# Interface edits in a minibinder against a DjlA domain-containing protein

The target was a co-chaperone DjlA N-terminal domain-containing protein from unclassified Bacteroidota, possibly represented by just one domain. Its site was a largely helical surface mixing hydrophobic and charged side chains.

Target sequence: MNFKDYYTAIGRLVYAIAKADGSIQTEESAKIFHFVISQIVNLEKDSGGTGKNALEAFNTEREFHRLKKMNATVQEAYNGFVDFLDKNKQHFDGKMKKTCLDIMEKVAMAYNGVEDPEKAIIDKVKEKINSI

Starting binder, 88 residues: SQAEAIRDAIEYLLEKRREYRRVYRELERRKARLRSGSGDDDDDDDDDDDDDDDDDLEELEKQLDALSFALEMIDKFIKILLKALKNQ

The predicted pose of the binder on its target:
């Protein structure tokens, strides 16, 4: 499995949750950016500081930015995430499933509570992840 | 090449830092206007806007905090990437 594609798919997931309530303002983008980059910095503490893992994980931020610039819909981002899952289900183990679910919950909580649109997308993602 | 990908990431981060610094400075100016304008050209005591000013100041502070945290993380990540580039 290509970890660049995995982290790109996570960017789609994060965007779908952030977009669920409507437009994403600059300060909201900064909160998501801070969360994503904090995870990458923590990942580098666990690795030898080679930058390779950080570079792969940075694709989460690149994809989030790309989708925001396009003003992509929740459905477009969700479909892009599901497409990755379908194409990579043979490599998507229980640890990766749990990681995606944990990231999703943390983003939803950092976005100041879970509202009905966010809950709907979260439930769809849980259902899809558990079906593969 | 990995060196090229690292340089591209640094360039992206430098652009994001420029964007967030610009927005941060604009919000600081708005905050300064709100604090000074409350006792300024309106020499009368029209205070029907006081509640809006307090809410606006609180919102500006939250926005400034979010940008400050993002800016701090940009600088940390650039340091990581510069170290990685040096090892290429």
């Amino acid at each position: 499995m290509n970890f660049k594609d995995y982290y790109t798919a996570i960017g789609r997931l994060v965007y779908a949750i952030a977009k669920a309530d409507g437009s994403i303002q600059t300060e909201e983008s900064a909160k998501i950016f801070h969360f994503v980059i904090s995870q990458i910095v923590n990942l580098e503490k666990d690795s030898g500081g080679t930058g390779k893992n950080a570079l792969e994980a940075f694709n989460t931020e690149r994809e989030f930015h790309r989708l925001k610039k396009m003003n992509a819909t929740v459905q477009e981002a969700y479909n892009g995430f599901v497409d990755f899952l379908d194409k990579n289900k043979q490599h998507f183990d229980g640890k990766m499933k749990k990681t995606c679910l944990d990231i999703m919950e943390k983003v939803a909580m950092a976005y100041n509570g879970v509202e009905d649109p966010e809950k709907a997308i979260i439930d769809k993602v849980k259902e899809k992840i558990n079906s593969i | 090449s990995q060196a090229e990908a690292i340089r591209d990431a640094i360039e992206y981060l430098l652009e994001k830092r420029r964007e967030y610094r610009r927005v941060y400075r604009e919000l600081e100016r708005r905050k300064a206007r709100l604090r000074s304008g409350s006792g300024d050209d309106d020499d009368d005591d029209d205070d029907d806007d006081d509640d809006d000013d307090d809410d606006d100041l609180e919102e500006l502070e939250k926005q400034l905090d979010a940008l400050s945290f993002a800016l701090e993380m940009i600088d940390k990540f650039i340091k990581i990437l510069l170290k990685a580039l040096k090892n290429q």

Two binder helices covered the site. Helix 1 lay against target F33, L55 and F58, while helix 2 ran from target E27 past I37 to E44. All structures here were computed, and every effect on binding is a prediction drawn from them, not a measurement. Each trial edited the working design, meaning the best binder so far.

## 1. L13Y and F69Y

With L13Y and F69Y, computed binding went down sharply. L13 in helix 1 had touched target F33 and F58, and F69 in helix 2 had met target H34. The variant could not be placed reliably. Extra bulk or a buried hydroxyl may have interfered, but neither edit was tested alone.

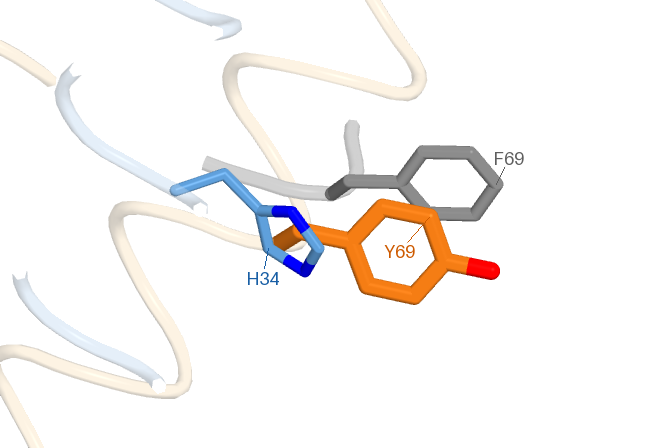
F69Y near target H34, overlaid on the earlier pose, with the old side chain gray, the new orange and the target blue. The close-ups each come from a single predicted structure, whose polar contacts are dashed; only those that persist from model to model count as bonds in the text.

## 2. F77R and I80V

F77R and I80V, both in helix 2, scored far below the working design. F77 had nestled among target I37, I40, A54 and F58, while I80 reached target V41 and E44. No dependable complex emerged, plausibly because charged arginine suited that hydrophobic patch poorly, although the shorter valine could have contributed.

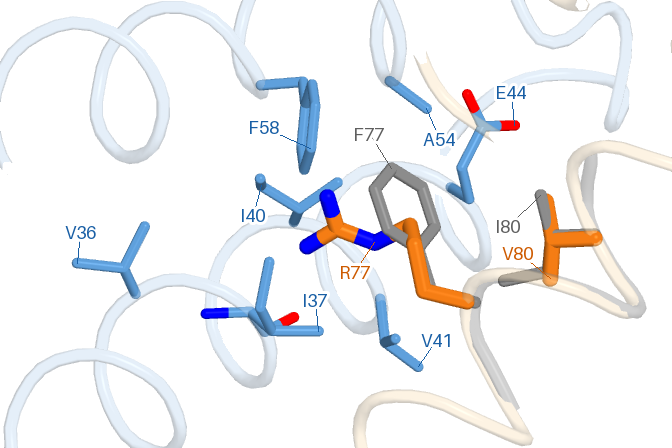
F77R and I80V overlaid on the earlier pose, near target I37, V41, E44 and F58.

## 3. A9G and Y12R

The calculation strongly disfavored A9G with Y12R. Both helix 1 residues had contacted target F58, and Y12 also lay against target H65 and hydrogen-bonded to target E61. The binder's placement became uncertain. Glycine may have loosened the helix, and arginine lacked the ring that had covered this surface.

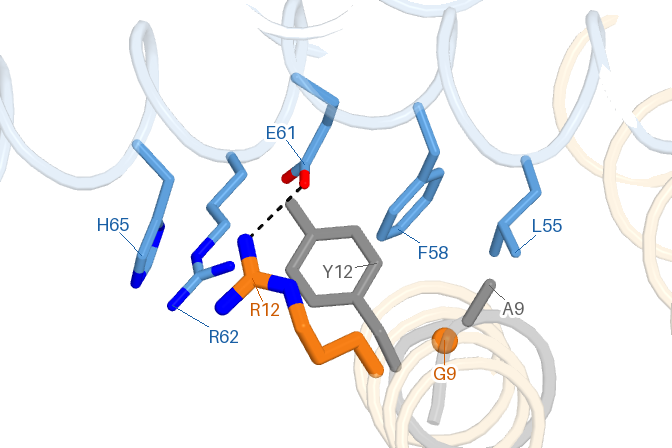
Y12R and A9G beside target F58, E61 and H65.

## 4. A9G and E59D

Predicted affinity fell steeply when A9G was paired with E59D. The edits removed the methyl group facing target F58 and shortened a helix 2 acid near target E27 without removing its like charge. No reliable arrangement was found. Suspicion fell on the recurring glycine, though it was never isolated.

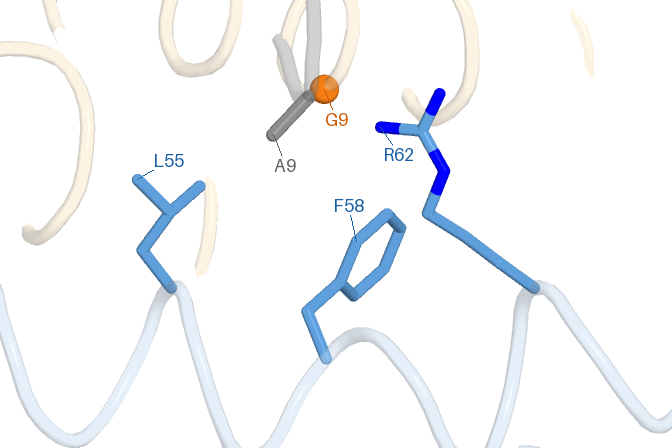
A9G beside target L55, F58 and R62.

## 5. Q2F and D49E

Q2F with D49E scored above the working design, and both were carried forward. At the start of helix 1, Q2 had only grazed the target, whereas F2 rested against target G51, K52 and L55. Loop position 49 made no lasting contact with either side chain, so the ring seemed the likelier contributor. Elsewhere, binder A5 lost its contact with target L55, and binder K16 its hydrogen bond to target H65.

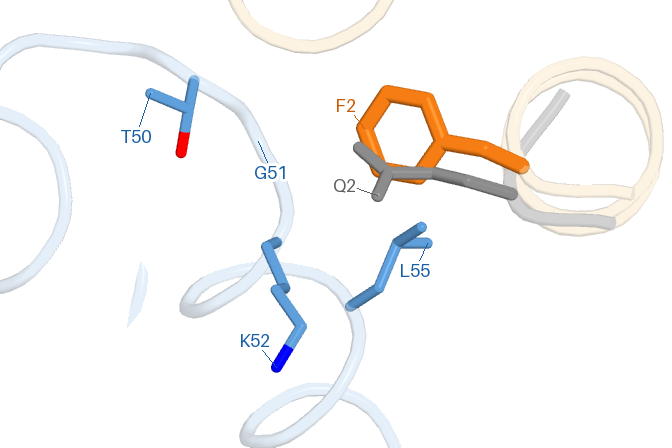
Q2F with target T50, G51, K52 and L55.

## 6. I6R and K16F

The variant carrying I6R and K16F was predicted to bind far more weakly. In helix 1, I6 had brushed target L55, and K16 had skimmed target F33, E61 and H65. Charge beside a leucine may have been costly, but the modelled complex was too uncertain to show why the pair lost.

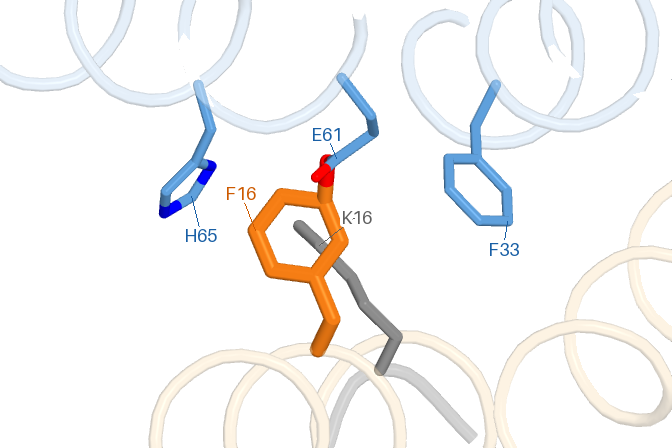
K16F near target F33, E61 and H65.

## 7. Y20Q and A84Y

Y20Q and A84Y sent computed binding far down. Y20 in helix 1 had covered target T26, A30 and F33, while A84, late in helix 2, barely reached the target loop at G49 to G51. With no trustworthy placement, lost aromatic packing and crowding at the loop both remained possible causes.

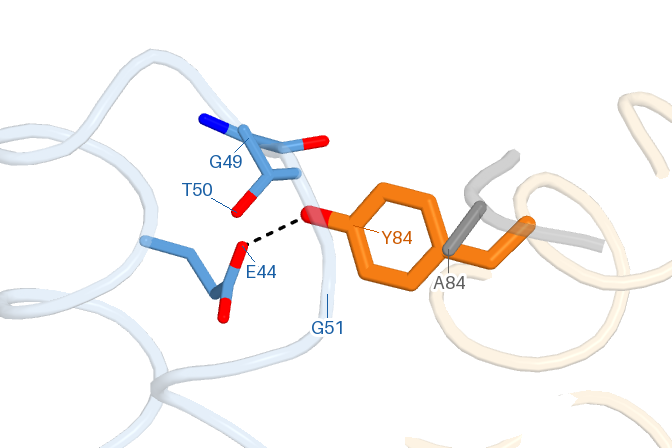
A84Y beside target E44, G49, T50 and G51.

## 8. Y12N and A70I

Y12N combined with A70I was heavily disfavored by the calculation. Asparagine was probably too short to reproduce the contacts of Y12 with target F58, E61 and H65. Isoleucine added bulk where A70 in helix 2 had met target A30. The new contacts could not be established.

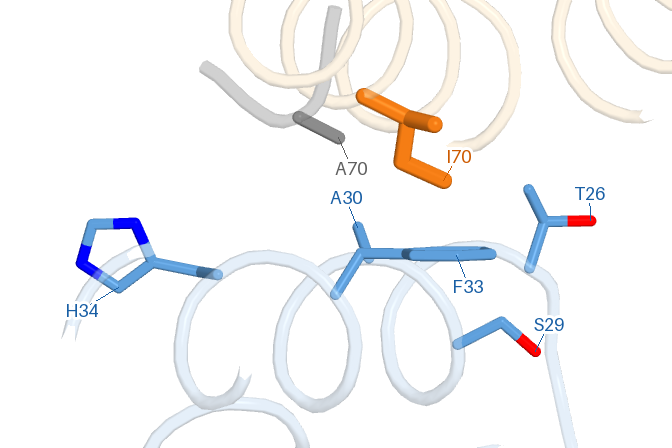
A70I near target A30, F33 and H34.

## 9. F77Y

F77Y alone made predicted affinity fall sharply. It added only a hydroxyl to the ring seated among target I37, I40, A54 and F58, yet no convincing complex remained. This suggested a pocket with little room for a polar group or no partner to satisfy it.

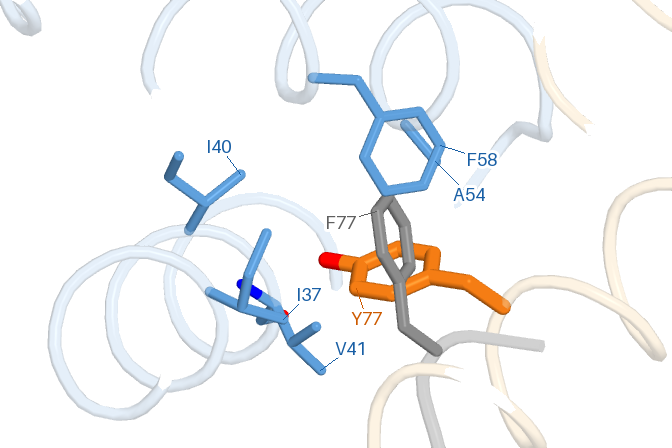
F77Y among target I37, I40, V41, A54 and F58.

## 10. M73A

Computed binding went up with M73A, which joined the working design. In helix 2, methionine had spanned target H34, I37 and S38, whereas alanine touched only I37. Binder Y20 also lost target T26, and binder L67 lost target A30. These losses did not explain the gain, though a small, helix-favoring residue may have fitted more easily.

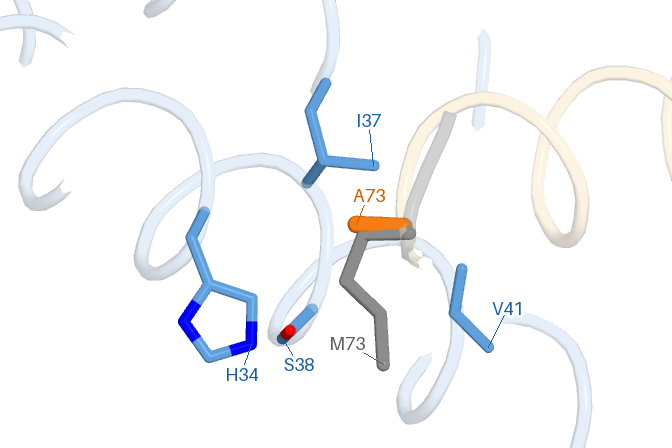
M73A facing target H34, I37, S38 and V41.

## 11. K76E and A84I

K76E and A84I were favored by the calculation, and both helix 2 edits were kept. K76 had scarcely touched target V41; E76 leaned on it and formed a salt bridge with target K45. I84 reached target T50 more fully than alanine had. Complementary charge and added nonpolar surface could each have helped. Binder A5 and F77 gained contacts with target L55 and V41, respectively, while binder F2 and I80 lost target K52 and E44.

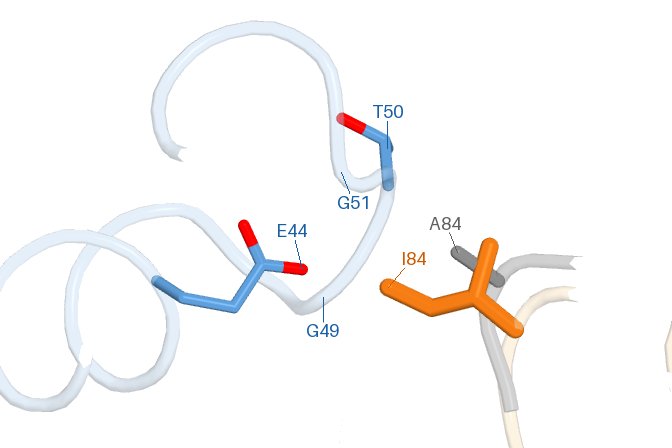
A84I near target E44, G49, T50 and G51.

## 12. A66L and F77L

A66L with F77L scored far below the working design. In helix 2, L66 made firmer contact with target K31, and I80 regained target E44. L77 retained target I37, I40 and V41 but no longer reached A54 or F58. Leucine probably underfilled the pocket, although A66L may have shared responsibility.

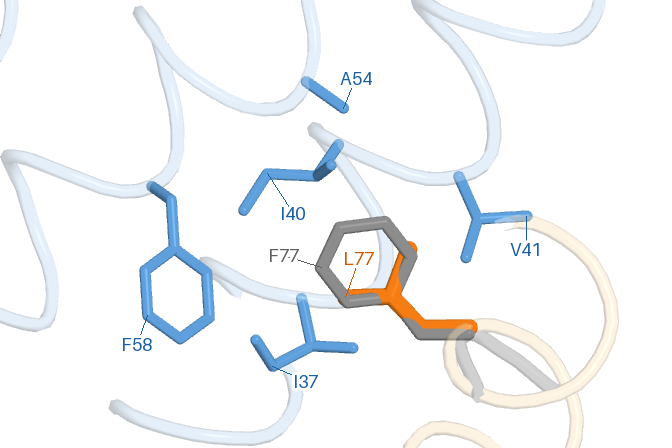
F77L among target I37, I40, V41, A54 and F58.

## 13. Y12F and Y20I

After Y12F and Y20I, predicted affinity fell by a wide margin. F12 preserved the ring contacts but could not hydrogen-bond to target E61. I20 made no steady contact where tyrosine had met target A30 and F33. Either loss might have mattered, despite added contact between binder A70 and target F33.

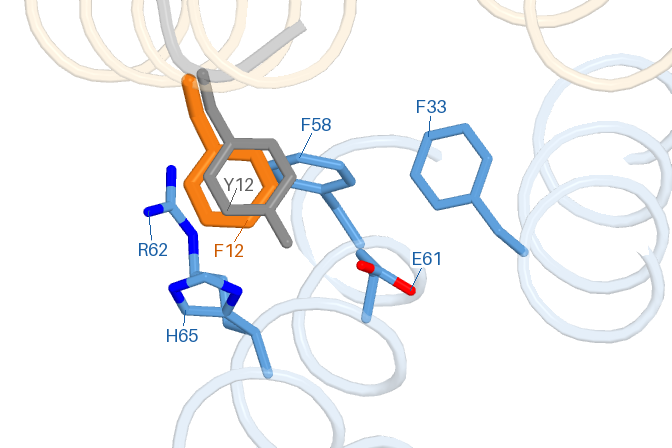
Y12F beside target F58, E61 and H65.

## 14. A9V and A70I

The design with A9V and A70I was predicted to bind more weakly. V9 still touched target F58, and I70 pressed against target A30, F33 and H34, which alanine had only brushed. However, binder L13 switched from target F58 to F33, and binder F69 lost target H34. The branched side chains may have displaced their neighbors.

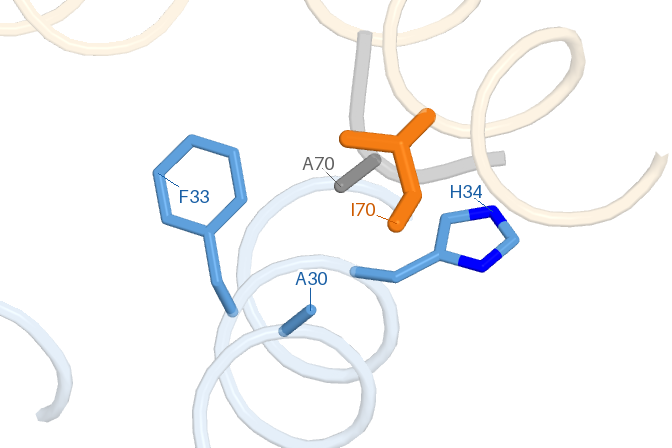
A70I facing target A30, F33 and H34.

## 15. A5Y and Y20I

A5Y and Y20I drove computed binding steeply down. In helix 1, a large ring replaced the methyl group against target L55, while the ring against target A30 and F33 was removed. The resulting geometry was unreliable, but every variant lacking Y20 had now scored far below its parent.

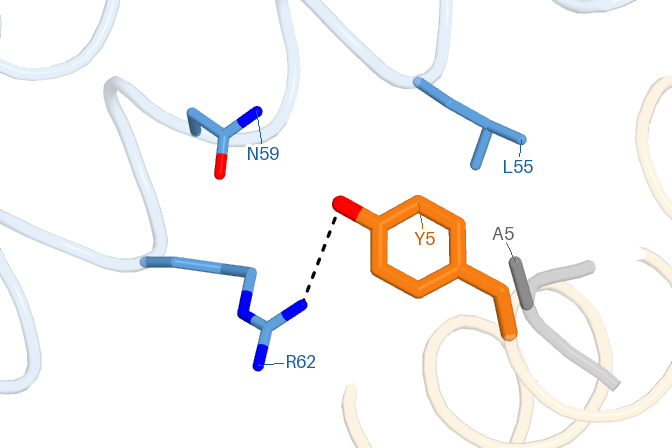
A5Y near target L55, N59 and R62.

## 16. I6L and I74A

Predicted affinity rose with I6L and I74A, and both were retained. L6 in helix 1 kept the contact with target L55, as A74 in helix 2 did with target F33. Binder F2, L13 and V23 picked up target K52, F33 and T26, respectively, while binder A5 lost target L55. Replacing two isoleucines with better helix formers may have let the helices settle more comfortably.

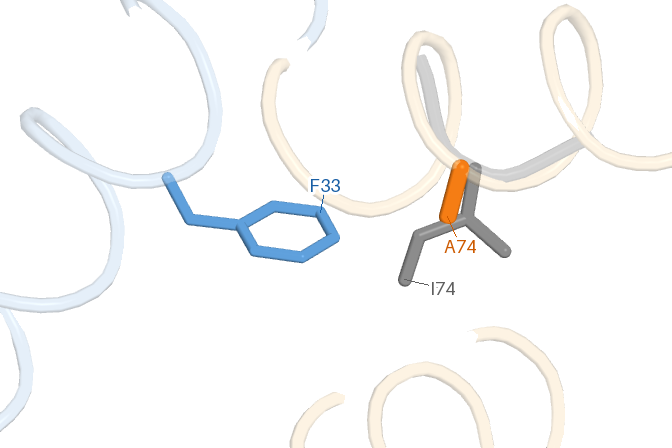
I74A beside target F33.

## What the predictions favored

The best design came from trial 16 and scored far above the start. It carried Q2F, I6L, D49E, M73A, I74A, K76E and A84I.

Final sequence: SFAEALRDAIEYLLEKRREYRRVYRELERRKARLRSGSGDDDDDDDDDEDDDDDDDLEELEKQLDALSFALEAADEFIKILLKILKNQ

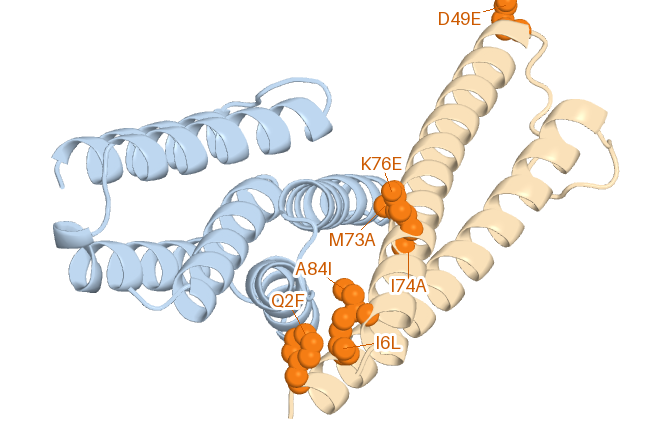
The final complex, with the target pale blue, the binder pale orange and side chains changed from the start as orange spheres.

The predictions favored a binder that covered target F33, I37 and F58 with closely fitted nonpolar groups. Single edits gave the clearest evidence, supporting phenylalanine at binder position 77 and alanine at 73. Paired edits suggested keeping Y12 with its hydrogen bond to target E61, L13 and Y20 against target F33, and alanines at 9, 70 and 74. Around this core, the favored binder placed an aromatic residue at 2 and leucine at 6 against target L55, an acid at 76 opposite target K45, and isoleucine at 84 against target T50.

The calculation argued against polar, charged or smaller side chains at binder position 77. Less directly, it disfavored glycine at 9, branched bulk at 9 and 70 together, and loss of the tyrosine at 12 or 20.